User: The target is a HEPN AbiU2-like domain-containing protein from Vibrionaceae: MNQSKQELKRDLVRVKEKLTHLNSDLTLYNQLFSDRENVQVLNSSGALVFHRFQQCLIDSIYMSISRLLDPAKTMGSKNLSFAHLASEFGLQDDTEVAEELALAITQYQDSKLKDYRNKVLSHNDHKTEKLDFYPFNTMLITELLHRFWKIVSLIEFKAGLVKETYTMSLEVIFTGDICGEALLCKLRERI

The starting minibinder is: MMTEKEIEEALKKQDKILDKDIGKNEKLKKKILKFQKKQLKYYAKLLSGDGSRDAFEEILNEDD

Where do they meet?

Reply: All structures and binding changes here are computed, with no measurement to confirm them. Binder helices 2 and 3 cover a helical target surface including Val13, Glu17, Thr20 and His21. Helices 1 and 2 meet a target loop running through Tyr166 to Ile178. Each design is compared with the reference, the best so far.

User: Binder Gln39 hydrogen-bonds to target Thr20, and binder Glu57 forms a salt bridge with target Arg10. Does p.Gln39Ile + p.Glu57Asp tend to improve or spoil binding?

Reply: It is predicted to spoil it, and no reliable pose emerges. Isoleucine's side chain cannot hydrogen-bond and aspartate has less reach, so either replacement could be responsible.

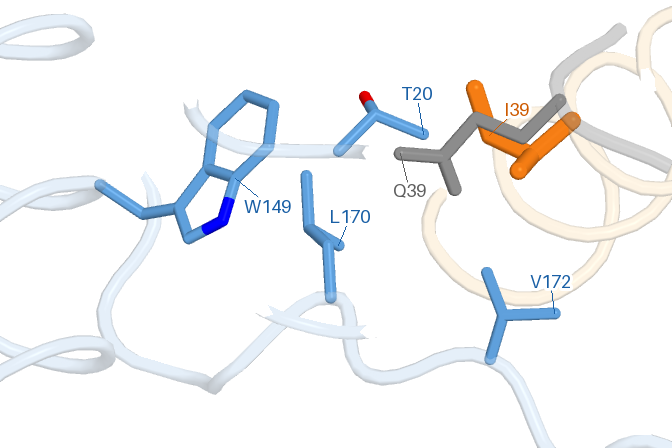
The p.Gln39Ile replacement near target Thr20 and Val172, with the old side chain gray, the new one orange and target residues blue. These views use one predicted model apiece and draw its polar contacts as dashes; the description keeps to bonds found in a majority of the models.

User: Binder Ala10 grazes target Ile173 and Thr175, while binder Lys13 rests against both. What's the outcome of p.Ala10Leu + p.Lys13Leu + p.Glu57Asp?

Reply: A large predicted reduction. The binder's placement is uncertain, and the effects of the leucines cannot be separated from that of the shortened acid.

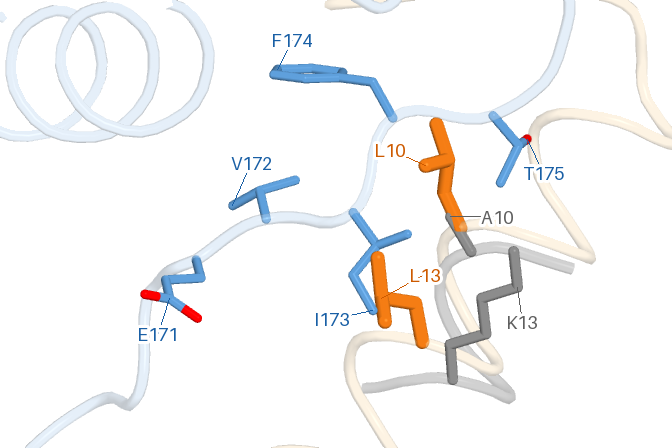
The p.Lys13Leu + p.Ala10Leu replacements, laid onto the earlier pose, near target Ile173 and Thr175.

User: Does p.Lys13Gln alone, at that same loop contact, bind less well than the reference?

Reply: No, about as well in the prediction. Gln13 only brushes target Thr175, but binder Asp21 and Ile32 gain contacts with target Met168 and Leu170, respectively, perhaps compensating. The starting design remains the reference.

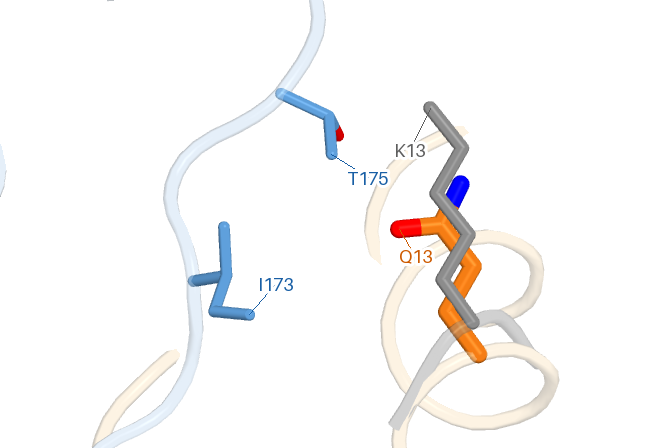
The p.Lys13Gln replacement beside target Ile173 and Thr175.

User: Binder Glu6, in helix 1, scarcely reaches target Thr175 and Gly176. Before I order p.Glu6Asp, does it hurt binding?

Reply: No, it is predicted to help, and it enters the reference. Asp6 sits against target Thr175 and makes a backbone hydrogen bond with it, while binder Gln39 gains contact with target Val172. The shorter acid may fit the loop more snugly.

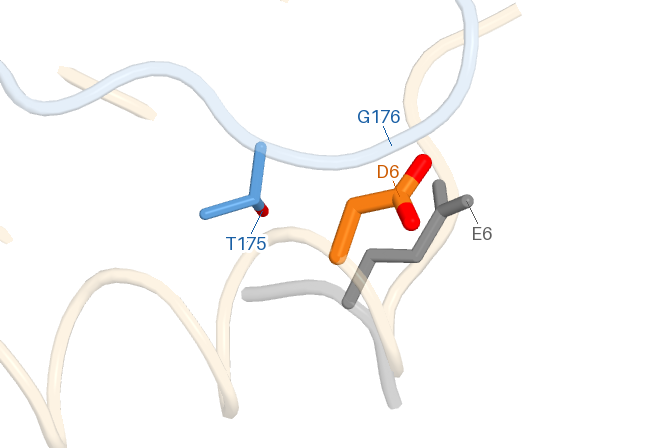
The p.Glu6Asp replacement beside target Thr175 and Gly176.

User: Binder Tyr42, in helix 2, hydrogen-bonds to target Glu17 and His21 and leans on the histidine. Suppose p.Tyr42Glu is introduced. What happens?

Reply: Predicted binding weakens greatly, with no dependable pose. Glutamate removes the ring and would put negative charge near target Glu17, both plausible costs.

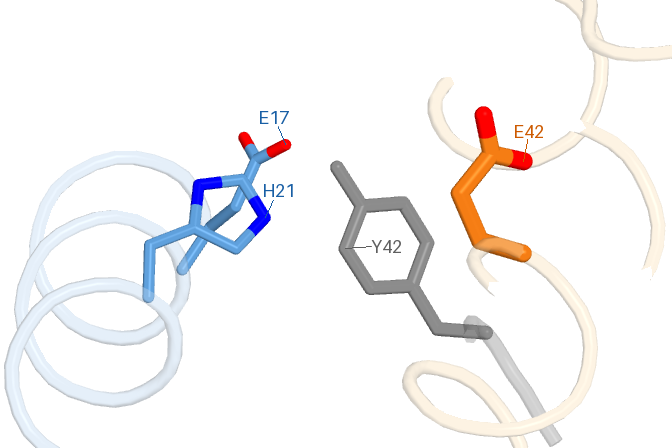
The p.Tyr42Glu replacement beside target Glu17 and His21.

User: Binder Phe56, in helix 3, covers target Val13, Lys16, Glu17 and Thr20. Statement: p.Phe56Ala impairs recognition. True?

Reply: True, modelled recognition is impaired. Ala56 holds no lasting contact, and binder Leu60 loses target Val13. Binder Arg53 gains a salt bridge to target Glu17, but binder Glu57 brings a like charge close to that acid. Alanine probably leaves a gap that the ring fills.

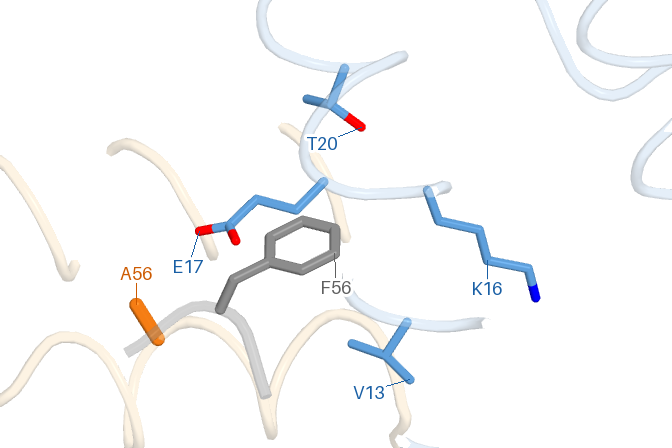
The p.Phe56Ala replacement near target Val13, Lys16, Glu17 and Thr20.

User: Binder Met1 skims target Ile178, and binder Gln36, in helix 2, hydrogen-bonds to the backbone of target Glu171. Does p.Met1Trp + p.Gln36Phe improve or spoil binding?

Reply: It is expected to spoil it badly, leaving the pose unresolved. Phenylalanine cannot supply the amide's hydrogen bond, though the bulky terminal tryptophan may also contribute.

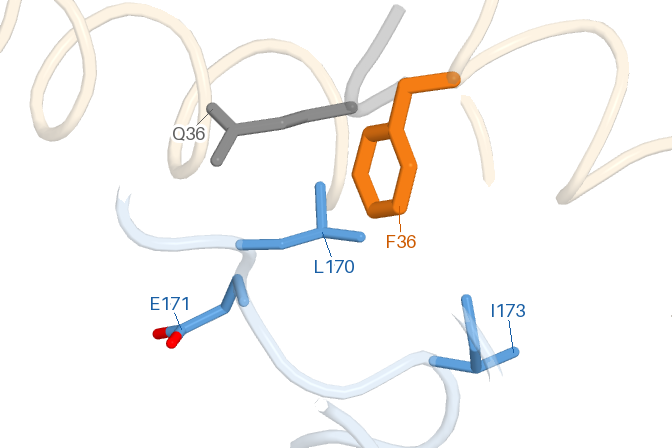
The p.Gln36Phe replacement near target Leu170, Glu171 and Ile173.

User: Binder Phe35, in helix 2, nestles against target Lys16, Trp149 and Leu170. What comes of changing it along with the terminus, in p.Met1Glu + p.Phe35Asp?

Reply: A steep reduction in computed binding, without a trustworthy pose. Putting a charge into that largely nonpolar patch is a likely cause, although neither replacement is isolated.

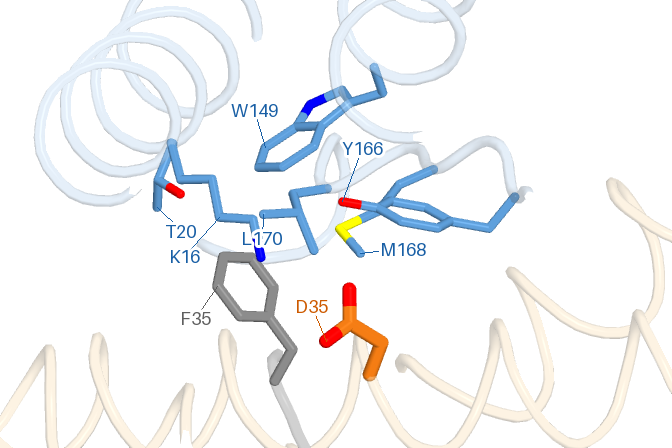
The p.Phe35Asp replacement near target Lys16, Trp149 and Leu170.

User: Binder Asp21 grazes target Met168, and binder Asn25, in a loop, has no stable partner. Does p.Asp21Ile + p.Asn25Tyr + p.Tyr42Glu bind less well than the reference?

Reply: Yes, far less well by prediction, with its placement uncertain. The Tyr42 replacement is very damaging alone, and the others evidently do not rescue it.

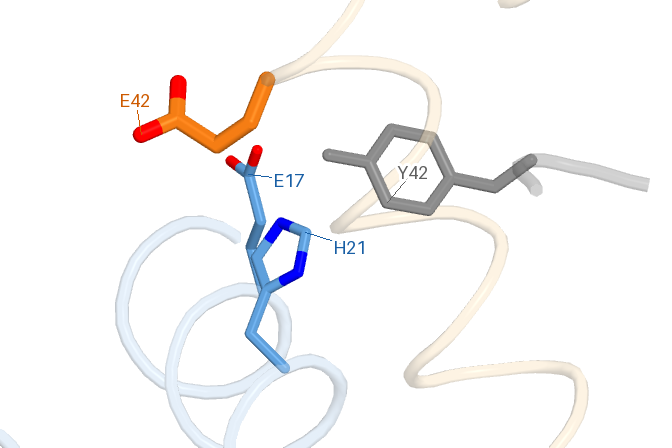
The p.Tyr42Glu replacement, laid onto the earlier pose, beside target Glu17 and His21.

User: Binder Ala10 now rests on target Ile173, while binder Gln39 and Phe56 both touch target Thr20. Before I order p.Ala10Leu + p.Gln39Val + p.Phe56Tyr, does it hurt?

Reply: Yes, predicted binding suffers greatly, and no pose is convincing. Crowding at position 10, a lost hydrogen bond at 39 or a buried hydroxyl at 56 could each matter.

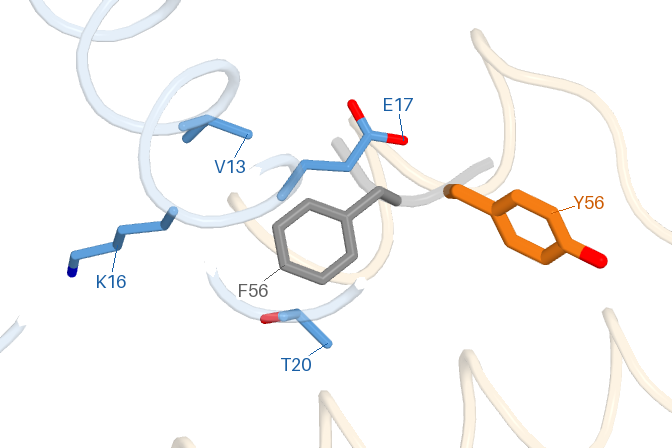
The p.Phe56Tyr replacement near target Val13, Lys16, Glu17 and Thr20.

User: Binder Tyr43, in helix 2, hydrogen-bonds to target His21 and Ser24 and lies against target Phe174. Suppose p.Tyr43Ala is introduced. What follows?

Reply: Binding is expected to weaken sharply, with no reliable pose. A methyl group probably cannot span the target's helix and loop as tyrosine does.

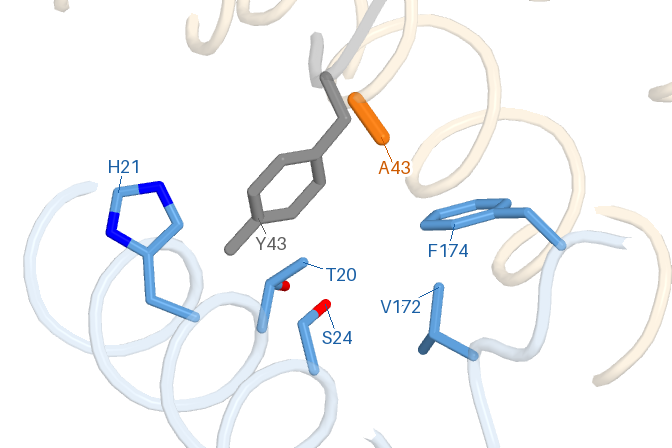
The p.Tyr43Ala replacement near target His21, Ser24 and Phe174.

User: In helix 1, binder Ile17 brushes target Glu171 and Ile173, and binder Leu18 brushes target Met168. Statement: p.Ile17Met + p.Leu18Val impairs recognition. True?

Reply: Not true; predicted recognition improves, and both enter the reference. Met17 settles against target Ile173 and Val18 against target Met168, while binder Asn25 gains a hydrogen bond to target Glu164. Together they seem to seat the binder more closely along the loop.

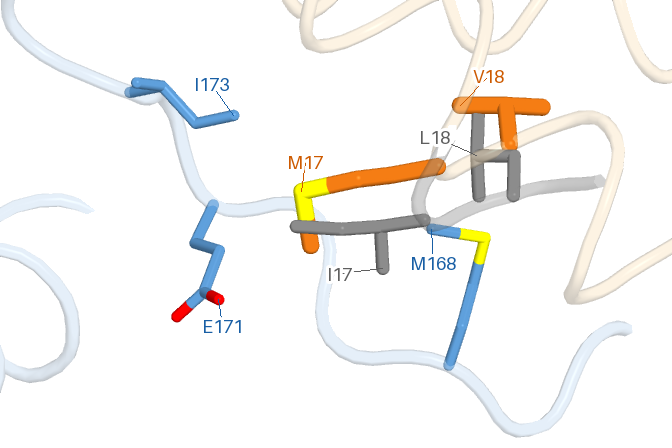
The p.Ile17Met + p.Leu18Val replacements near target Met168, Glu171 and Ile173.

User: Binder Lys5 has no lasting target contact, whereas binder Tyr43 spans helix and loop. Does p.Lys5Glu + p.Tyr43Ile improve or spoil binding?

Reply: It spoils modelled binding severely. Glu5 also lacks a partner. Ile43 touches target Thr20 and Phe174 but loses His21 and Ser24, and hydrogen bonds to the target loop disappear elsewhere. Losing tyrosine is the likelier cause, given the alanine result.

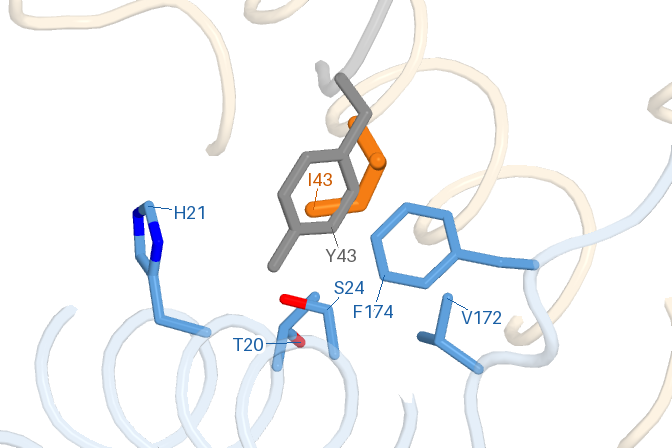
The p.Tyr43Ile replacement near target Thr20, His21, Ser24 and Phe174.

User: Binder Lys13 still lies against target Ile173 and Thr175. What's the outcome of p.Lys13Ser?

Reply: A large predicted reduction. Ser13 has no stable contact, and target Thr175 loses both its hydrogen bond with binder Asp6 and its contact with binder Glu9. Since glutamine is tolerated, serine's small size is a likelier problem than the missing charge.

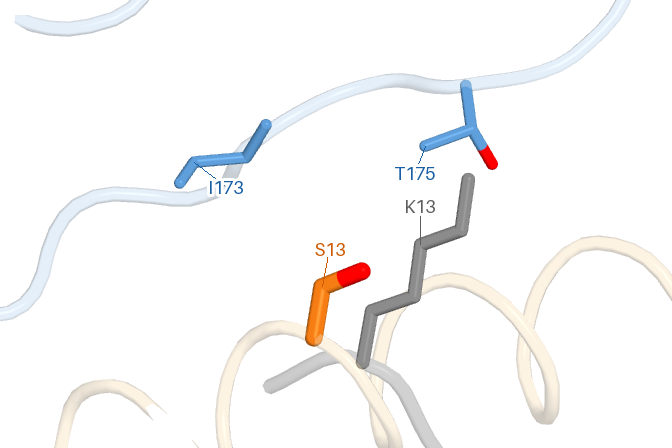
The p.Lys13Ser replacement beside target Ile173 and Thr175.

User: Binder Lys13 and Met17 share target Ile173, and binder Val18 touches target Met168. Does p.Lys13Ile + p.Met17Lys + p.Val18Leu bind less well than the reference?

Reply: No, it is predicted to bind better and becomes the reference. Ile13 and Lys17 both contact target Ile173, and Lys17 adds a salt bridge to target Glu171. The restored Leu18 has no steady partner. Lysine may suit this spot by combining a nonpolar stem with a charged tip, but the gain belongs to the whole set.

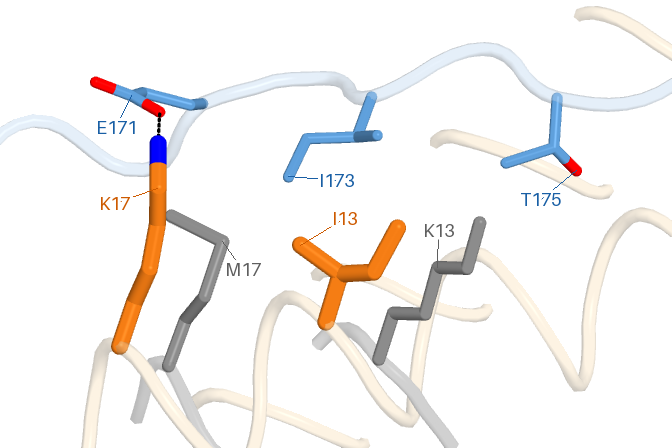
The p.Lys13Ile + p.Met17Lys replacements near target Glu171, Ile173 and Thr175.

User: Binder Gln36 hydrogen-bonds to target Glu171's backbone, and binder Tyr43 to target His21 and Ser24. Before I order p.Gln36Asn + p.Tyr43Thr, does it hurt?

Reply: Yes, computed binding suffers heavily. Asn36 keeps the backbone bond, but Thr43 retains only target Phe174, and binder Gln14 and Asn25 lose their hydrogen bonds to the loop. The missing tyrosine is again the main suspect.

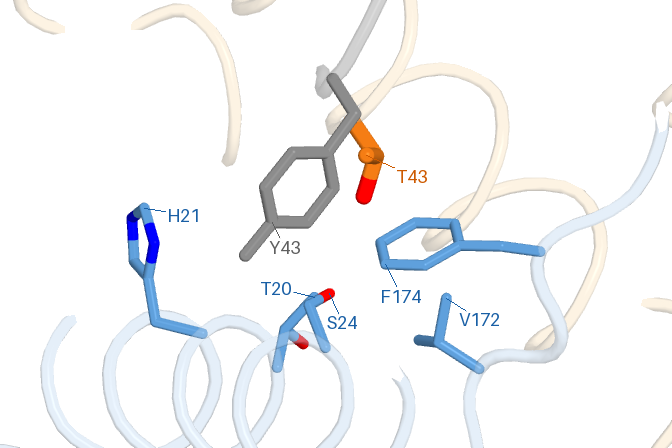
The p.Tyr43Thr replacement near target His21, Ser24 and Phe174.

User: Which design is best overall?

Reply: The one carrying p.Glu6Asp + p.Lys13Ile + p.Ile17Lys relative to the start. It is predicted to bind far better than the starting design, with a confidently modelled interface: MMTEKDIEEALKIQDKKLDKDIGKNEKLKKKILKFQKKQLKYYAKLLSGDGSRDAFEEILNEDD

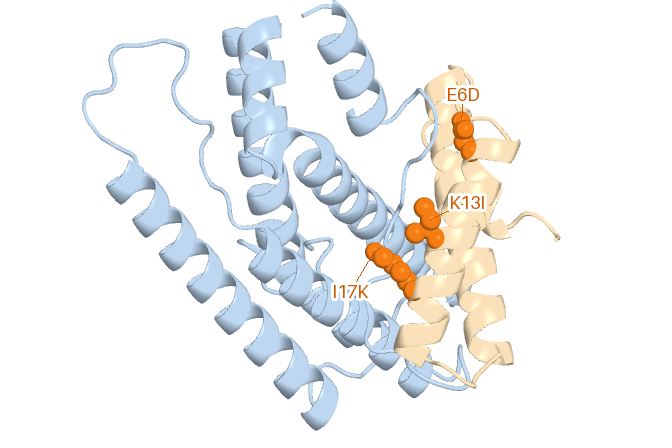
The final complex, with the target pale blue, the binder pale orange and side chains that differ from the start as orange spheres.

User: What does this target want from a binder?

Reply: The predictions favor aromatic side chains against the target's helices: binder Tyr42 and Tyr43 for packing and hydrogen bonds around target His21, and binder Phe56 over target Val13. Keeping binder Phe35, Gln36, Gln39 and Glu57 also looks prudent, though that evidence comes only from combined replacements.

Along the target loop, they favor a short acid at binder position 6 beside target Thr175 and, as a combination, binder Ile13 and Lys17 against target Ile173, with the lysine reaching target Glu171. They disfavor shrinking the aromatic residues, putting an acid at binder position 42 or probably 35, and cutting position 13 down to serine.